Side-chain recognition between a nanobody and a colicin D immunity domain protein

The target, a colicin D immunity protein domain-containing protein from Synergistes jonesii: MEEVIETKAGIQFKEMCEKLVAGELSAKDFAHQYLDLWDGEYDQISEWEYNTYLDDLIMSVSLYEPDPNVYEAEKEDGLLNDDALLADVKKYLEVYREAKNKSDFISHAQNGLFQ

The starting binder, a nanobody: DVQLVESGGGLVQAGGSLRLSCAASGFTASYSFYYWGRQAPGKGREWVSGIAARKGVTAYASSVKGRFTISRDNAKNTLYLQMNNLKPEDTALYYCVKIDIDLDDEEPDFDPRRYWGQGTQVTVSS

Backbone model:
């Protein structure tokens, strides 16, 4: 069973996602910075961070196509444009937050706090 | 002039194993990412597993984690997918993709170029 642990590297990934959702980072710049961080720091994240959303996130980044002409020509190959990448990142952040909240609730129930 | 050729597919019983290969030829960019995808008949494409070429960092879809292992032999320029404990729902056409990206430190430019294999069929009988 994976332990809920937030790491320094995992927080950097989460902050990138939050900047994208807030409109402070373009989809193209997000994809570039994500791969740069992944190549340098990926082995520093926890198993919980990876399994919760970061494995899905690398999938979406690998499918992202920033050129709209290439996207339209090849979208039947499962590529993502700016809007689709943004939508995926919003979903992953929600999954992350819900998984963390659920873990806190179970811990309280096991300690006899849940009435 | 990048070419990708998959092999190793076939018919296998549930619980069995297969090892897929993807032989790549052509140039390697400063940053390359490889992945395996799959497509079952009448369904959309599903990303399965990827590996970054520089440090070999790997990622897996939740549906295959713990059963599949992606690897790369740099000397042979060949990507592998070891598939263990196969299930009927793993039945699909498996294809490899190479993504070449120029991560230029002077300009933040995400300009991926994708090269697609034609695929190799994996069929898992119950």
């Amino acid at each position: 069973m994976e332990e809920v642990i937030e790491t320094k590297a995992g927080i950097q990934f989460k902050e990138m996602c939050e900047k994208l959702v807030a409109g402070e980072l373009s989809a193209k710049d997000f994809a570039h910075q994500y791969l740069d961080l992944w190549d340098g720091e990926y082995d520093q994240i926890s198993e919980w961070e990876y399994n919760t959303y970061l494995d899905d996130l690398i999938m979406s980044v690998s499918l992202y196509e920033p050129d709209p002409n290439v996207y339209e020509a090849e979208k039947e190959d499962g590529l993502l444009n700016d809007d689709a990448l943004l939508a995926d990142v919003k979903k992953y952040l929600e999954v992350y937050r819900e998984a963390k909240n659920k873990s806190d609730f179970i811990s309280h129930a096991q300690n006899g706090l849940f009435q | 002039d990048v070419q990708l050729v998959e092999s190793g597919g076939g018919l296998v019983q549930a619980g069995g194993s297969l090892r897929l290969s993807c032989a790549a030829s052509g140039f390697t960019a400063s940053y390359s990412f490889y992945y395996w995808g799959r497509q079952a008949p009448g369904k959309g494409r599903e990303w399965v597993s990827g590996i970054a070429a520089r440090k070999g960092v790997t990622a897996y879809a939740s549906s295959v984690k713990g059963r599949f292992t992606i690897s790369r032999d740099n000397a042979k320029n060949t990507l592998y997918l070891q598939m263990n404990n196969l299930k009927p729902e793993d039945t699909a056409l498996y294809y490899c993709v190479k993504i070449d990206i120029d991560l230029d430190d002077e300009e933040p430019d995400f300009d991926p170029r994708r090269y697609w294999g034609q695929g190799t069929q994996v069929t898992v009988s119950s």

The site is largely helical. It combines nonpolar target residues, including Leu35, Trp38, Ile58, Met59 and Leu63, with acidic ones such as Asp39 and Asp77, and takes in a loop at Tyr64, Glu65 and Pro66. The starting binder meets it with all three complementarity-determining regions (CDRs) and part of its framework. CDR1 lies against the target's Leu35, Ile58 and Ser62, CDR2 beside its Trp38, Asp39 and Tyr42, and CDR3 along its Lys28, His32 and the loop. Residues are numbered sequentially along each chain, without an antibody numbering scheme.

Nothing here has been tested experimentally, and the structures and effects on binding are all computed predictions. Each mutant is made from, and compared with, the best design so far, called the template.

1. E107T has a neutral predicted effect, and the starting design remains the template. Glu107, in CDR3, only grazes target His32, and threonine makes no lasting contact at all. Binder Tyr31 also slips off target Leu35. A side chain so marginal to the interface can apparently give up its charge and length at little cost.

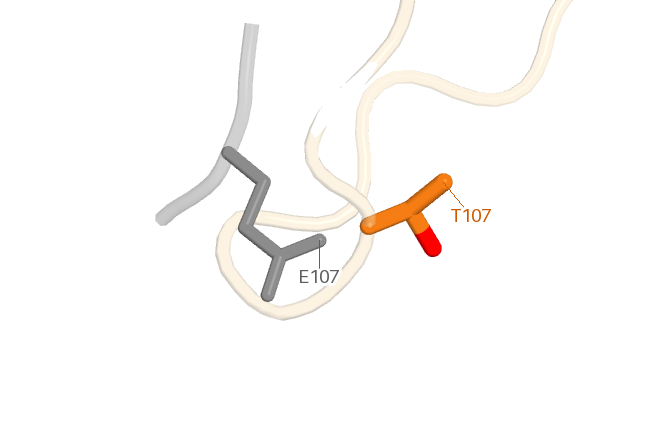
E107T, with the old binder laid onto the new pose; close-ups show the old side chain in gray, the new in orange and target residues in blue, though none is near enough to draw here. In every panel, a dashed line is a polar contact in that particular model; the text counts only contacts that most of the models share.

2. A52D gives a better predicted binder and is carried forward. Ala52, in CDR2, has no steady partner, whereas aspartate forms a hydrogen bond with target Trp38. A carboxylate is a good acceptor for the indole NH of tryptophan, and this pairing probably accounts for the gain. Binder Tyr35 and Ala59 also come to rest on target Met59, although binder Asp109 loses its salt bridge to target Lys28.

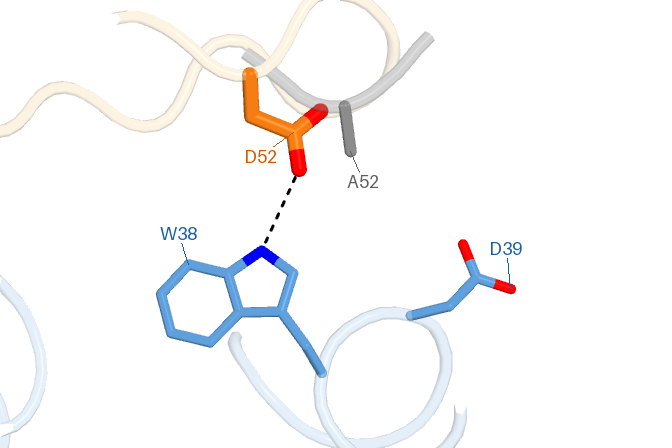
A52D with target Trp38 and Asp39.

3. For R54K/P108N the predicted effect is positive, and both edits join the template. In CDR2, Lys54 keeps the salt bridge that arginine makes with target Asp39. In CDR3, Pro108 skims target Lys28 and His32, while asparagine has no steady contact. Elsewhere, binder Asp109 meets target Lys28 and binder Trp116 meets target Glu74, but other contacts lapse, including a salt bridge from binder Lys65 to target Asp55. These exchanges do not clearly explain the gain, and neither edit can be credited alone.

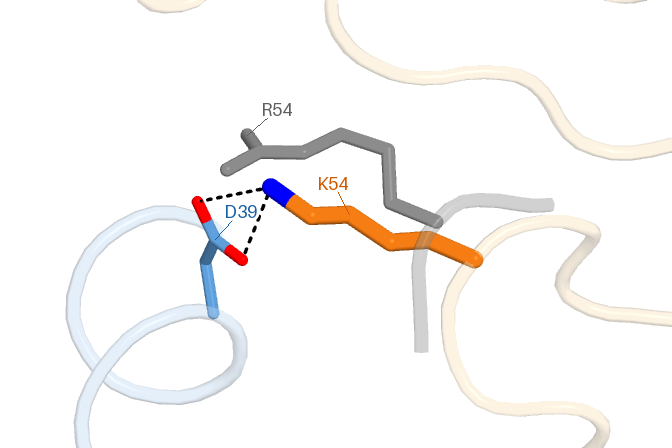
R54K with target Asp39.

4. P112Y has a strongly negative predicted effect and is discarded. Pro112, in CDR3, rests against target Pro66. Tyrosine keeps that contact, reaches target Ser62 and Tyr64, and hydrogen-bonds to the backbone of target Val61. However, binder Asp109 loses its hold on target Lys28 and His32, and binder Lys55 loses its salt bridge to target Asp39. Proline may shape the loop in a way that the bulkier, less constrained tyrosine cannot.

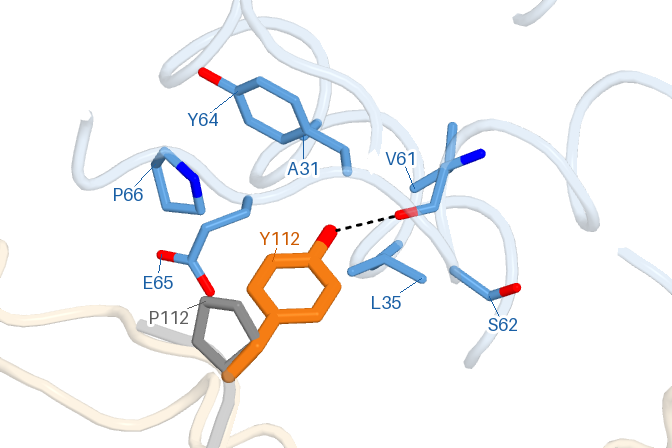
P112Y among target residues including Val61, Ser62, Tyr64 and Pro66.

5. The F33T/F110M mutant is a much poorer predicted binder, so the template stands. Phe33, in CDR1, covers target Leu35, Ile58 and Ser62, none of which threonine steadily reaches. Phe110, in CDR3, sits among target Ala31, His32, Val61, Tyr64 and Pro66, and methionine retains only Ala31 and Tyr64. Both edits remove a well-seated aromatic ring, and this mutant cannot apportion the loss between them.

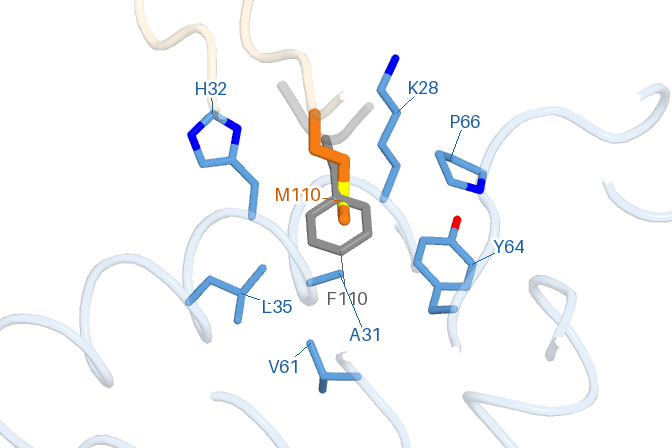
F110M among target residues including Ala31, His32, Val61, Tyr64 and Pro66.

6. With F33S, the predicted effect is negative and the edit is dropped. Serine gives up the ring's contacts with target Leu35 and Ile58 and only brushes Ser62. Binder Tyr31 picks up target Ile58 but leaves Asp39, with which binder Lys55 also loses a hydrogen bond. A small polar side chain seems unable to cover this largely nonpolar patch.

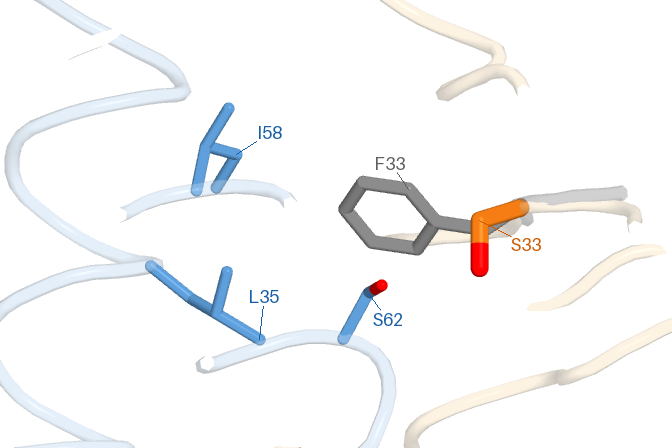
F33S with target Leu35, Ile58 and Ser62.

7. V57F makes a poorer predicted binder and is not kept. Val57, in CDR2, nestles against the target's aromatic Trp38, Tyr42 and Tyr50. Phenylalanine holds Trp38 and Tyr50 but loses Tyr42, while binder Phe33 shifts from target Leu35 and Ile58 to Met59. Aromatic surroundings need not favor another ring: here the extra bulk appears to disturb the packing nearby.

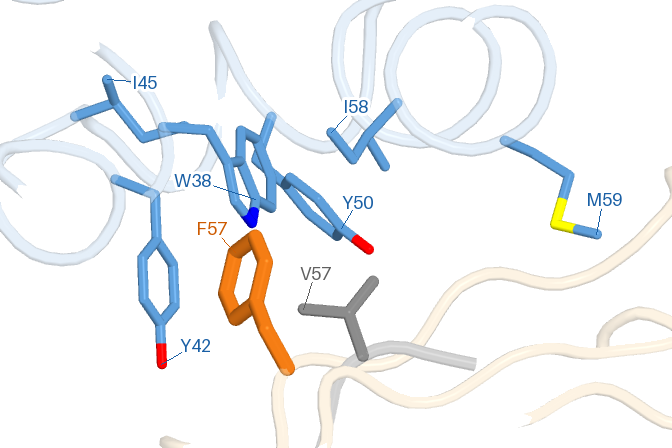
V57F among target residues including Trp38, Tyr42 and Tyr50.

8. The predicted effect of F33L/A59D is strongly negative, leaving the template unchanged. Binder Leu33 touches target Met59 and Ser62 but misses Leu35 and Ile58. In CDR2, Asp59 keeps alanine's contact with target Met59 while bringing a negative charge close to target Asp56. The hydrogen bond from binder Asp52 to target Trp38 also disappears. Poorer packing and charge repulsion may both contribute.

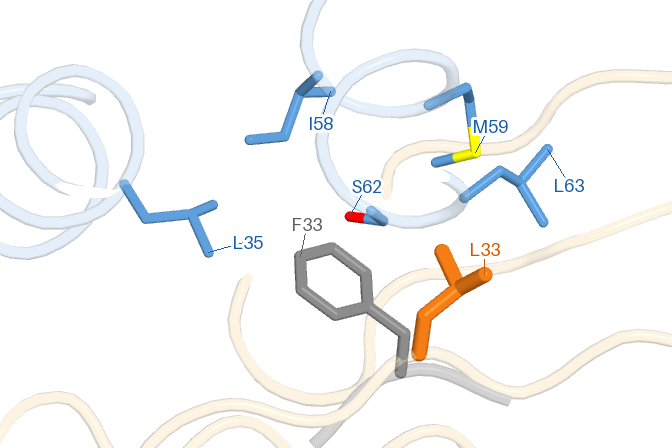
F33L with target Leu35, Ile58, Met59, Ser62 and Leu63.

9. L103M/F110H yields a far poorer predicted binder, and neither edit is retained. Leu103, in CDR3, lies against target Leu35 and Asp39, and methionine trades Asp39 for Asp36. Binder His110 keeps only target His32 from the pocket that phenylalanine fills. The smaller, more polar ring looks ill suited to that pocket, although its effect is not separated from that of L103M.

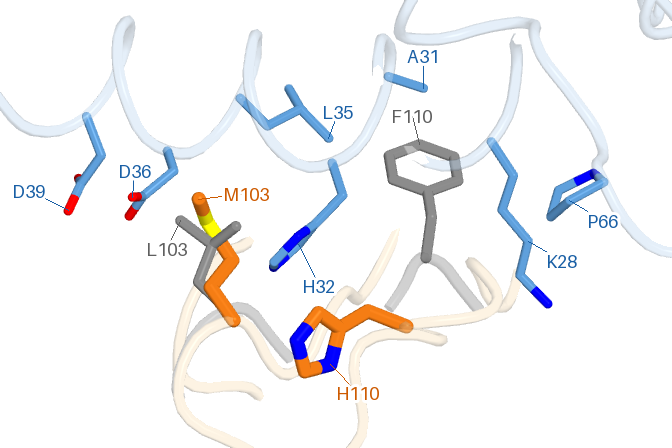
F110H and L103M among target residues including His32, Leu35, Asp36 and Asp39.

10. For I51L/L103H, the predicted effect is strongly negative, and the template stays. Ile51, in CDR2, makes glancing contact with target Met59, which leucine does not sustain. Binder His103 remains on target Leu35 and exchanges the Asp39 contact for a hydrogen bond to Asp36. Binder Asp109 and Trp116 lose target Lys28 and Glu74, respectively. A polar ring may sit poorly against target Leu35, but the contacts do not readily explain so large a loss.

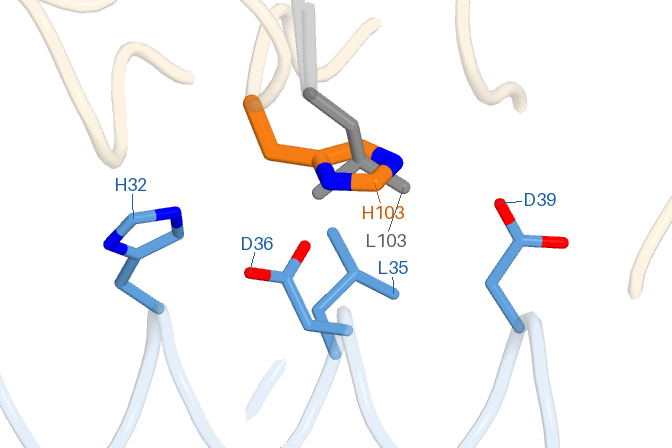
L103H with target His32, Leu35, Asp36 and Asp39.

11. The F33M/L103P mutant is a much poorer predicted binder and is set aside. Binder Met33 contacts target Met59 in place of Leu35, Ile58 and Ser62. Binder Pro103 leaves target Leu35 and Asp39 and scarcely reaches His32 and Asp36. Both edits thus withdraw a side chain from target Leu35, and proline may additionally restrict the CDR3 backbone.

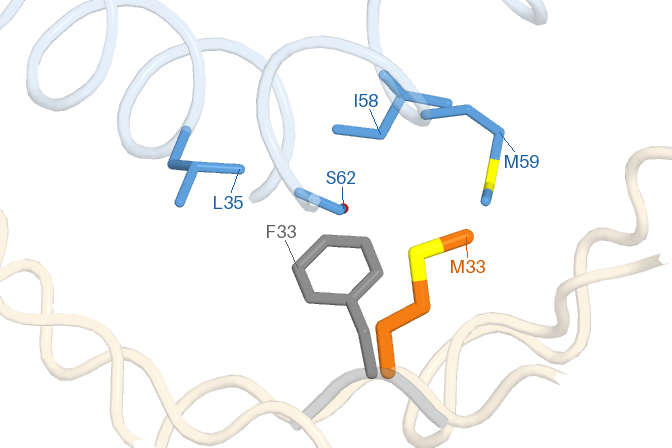
F33M with target Leu35, Ile58, Met59 and Ser62.

12. K55T/D109E has a negative predicted effect and is not carried forward. Lys55, in CDR2, forms a salt bridge with target Asp39, hydrogen-bonds to its backbone and leans on Tyr42. Threonine keeps only the Tyr42 contact. In CDR3, Glu109 preserves the backbone hydrogen bond to target His32, forms a salt bridge with Lys28 and no longer crowds the like charge of Asp29. Since those changes look favorable, losing the lysine is the likelier cause, though it is not tested alone.

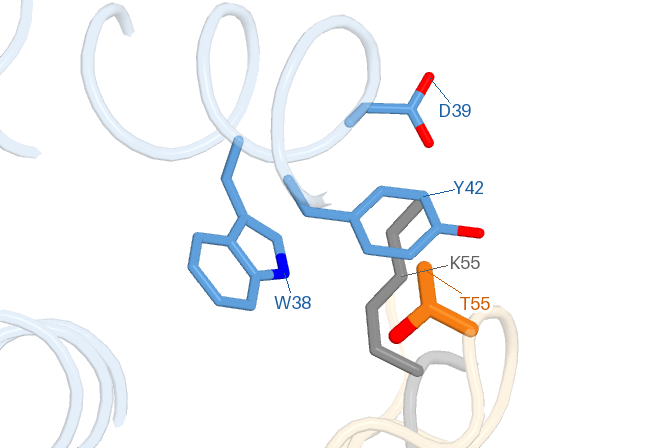
K55T with target Trp38, Asp39 and Tyr42.

13. F110M, now on its own, gives a far poorer predicted binder, and the template keeps Phe110. Methionine holds target Ala31 and Tyr64 and adds Leu35, but loses His32, Val61 and Pro66. This edit therefore suffices for a large predicted loss without the F33T of mutant 5. Hydrophobicity alone seems inadequate here, and the pocket appears to favor a broad, rigid, nonpolar ring.

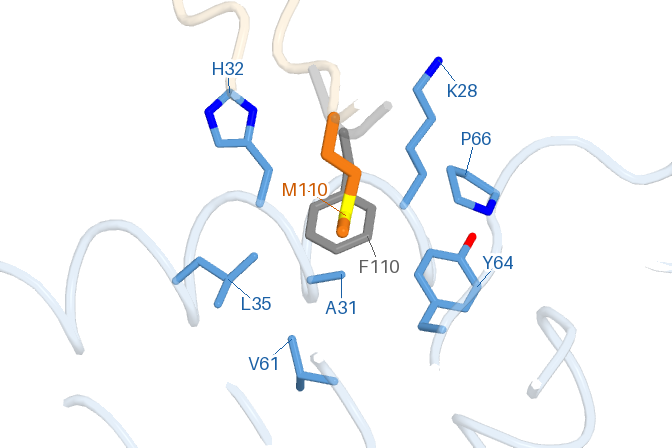
F110M with target Lys28, Ala31, His32, Leu35, Val61, Tyr64 and Pro66.

14. With F33I/I99H, the predicted effect is strongly negative, and both edits are dropped. Binder Ile33 loses target Leu35 and only brushes Ile58 and Ser62. In CDR3, His99 keeps isoleucine's contact with target Ser62 and adds a hydrogen bond to its backbone, while binder Asp52 loses its bond to target Trp38. The edits are not separated, but the result fits the other substitutions of binder Phe33, none of which reproduces the ring's contacts.

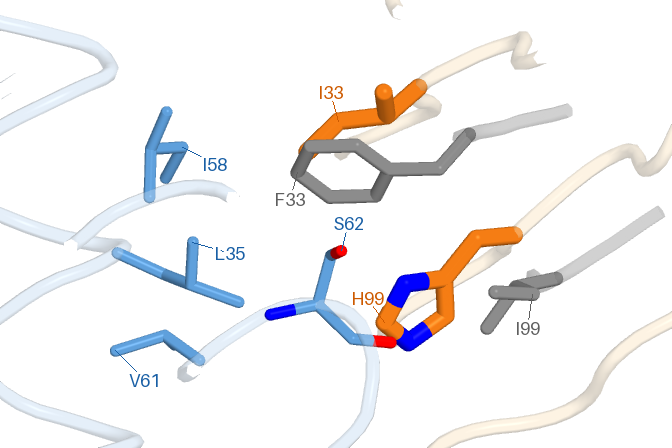
F33I and I99H with target Leu35, Ile58, Val61 and Ser62.

15. The Y31I mutant is a poorer predicted binder and does not replace the template. Tyr31, in CDR1, spans target Leu35 and Asp39, whereas isoleucine reaches only Leu35. Several CDR3 contacts also lapse, including that of Phe110 with target His32. Tyrosine's long ring and polar tip probably suit this boundary between nonpolar and acidic surface.

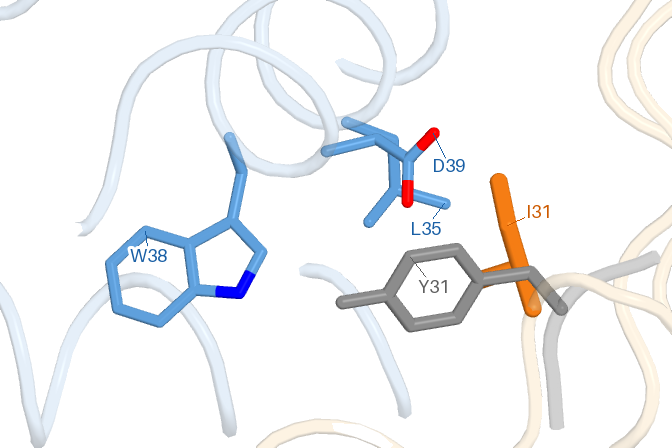
Y31I with target Leu35, Trp38 and Asp39.

16. Y35H has a positive predicted effect, and the mutant becomes the template. Tyr35, in CDR1, contacts only target Leu63. Histidine keeps Leu63, adds Met59 and hydrogen-bonds to Ser62, so the smaller ring seems to place a polar atom where the target can use it. Among other shifts, the backbone of binder Thr58 bonds to target Tyr50, while binder Lys54 loses its salt bridge to target Asp39 and binder Ile99 leaves target Ser62.

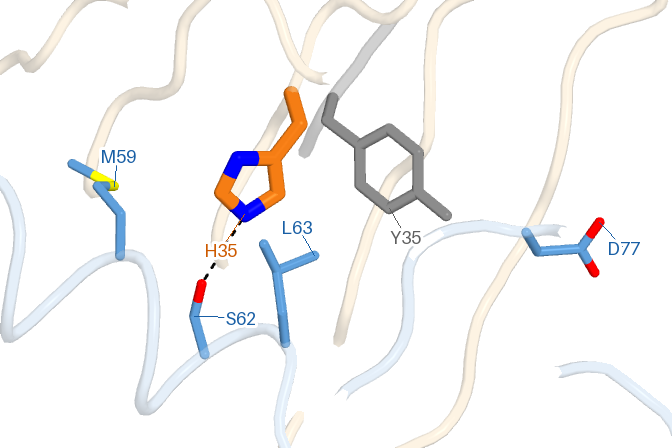
Y35H with target Met59, Ser62, Leu63 and Asp77.

17. T58P leaves predicted binding essentially unchanged, and the template keeps Thr58. This CDR2 residue hydrogen-bonds to target Tyr50 through its backbone, and proline preserves that bond. The only added contact is between binder Phe33 and target Met59. An interaction made by the main chain plausibly depends little on the side chain.

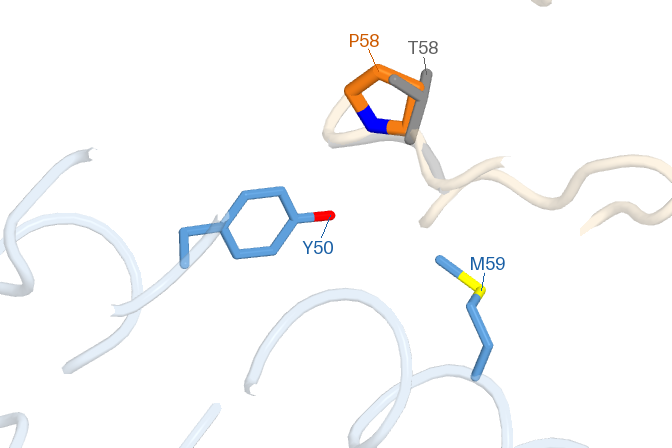
T58P with target Tyr50 and Met59.

The best design is mutant 16, which carries Y35H/A52D/R54K/P108N. It is a far better predicted binder than the starting nanobody, and its interface is modelled with confidence.

Its sequence: DVQLVESGGGLVQAGGSLRLSCAASGFTASYSFYHWGRQAPGKGREWVSGIDAKKGVTAYASSVKGRFTISRDNAKNTLYLQMNNLKPEDTALYYCVKIDIDLDDEENDFDPRRYWGQGTQVTVSS

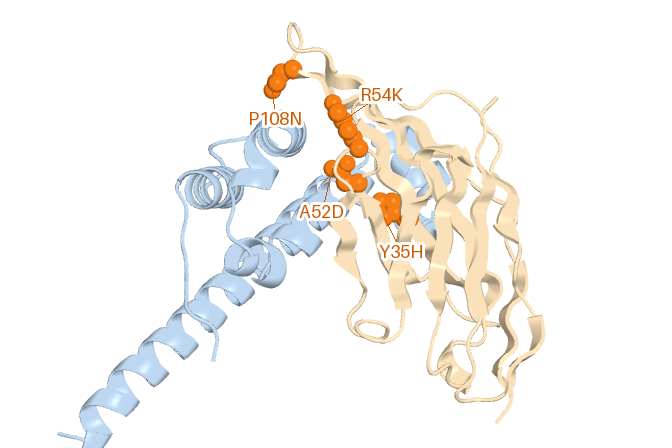
The final complex, with the target in pale blue, the binder in pale orange and the side chains that differ from the start as orange spheres.

The predictions favor a binder built around two phenylalanines: Phe33 over target Leu35, Ile58 and Ser62, and Phe110 among target Ala31, Val61, Tyr64 and Pro66. Every mutant lacking either fares worse. Around them, the favored binder residues are tyrosine at 31, a compact valine at 57 and proline at 112. Leu103 also appears worth keeping against target Leu35, although it is only ever changed alongside another residue.

Polar groups are favored where they find a partner without unsettling this core. Binder Asp52 pairs with target Trp38, binder His35 with target Ser62, and binder Lys55 with target Asp39. In the final model, binder Arg45 and Arg114 also form salt bridges with the target's acidic Asp77, Glu65 and Glu74, though neither arginine is varied. Binder Lys54 and Asn108 are supported only as a pair, and positions 58 and 107 tolerate the edits tried.

The predictions argue against replacing either phenylalanine with a smaller, more flexible or more polar residue, and against large rings at binder positions 57 and 112. Less certainly, they disfavor removing the charge at binder position 55 or placing an acid at binder position 59, beside target Asp56. A new hydrogen bond is not enough to recommend an edit when established contacts are lost along with it.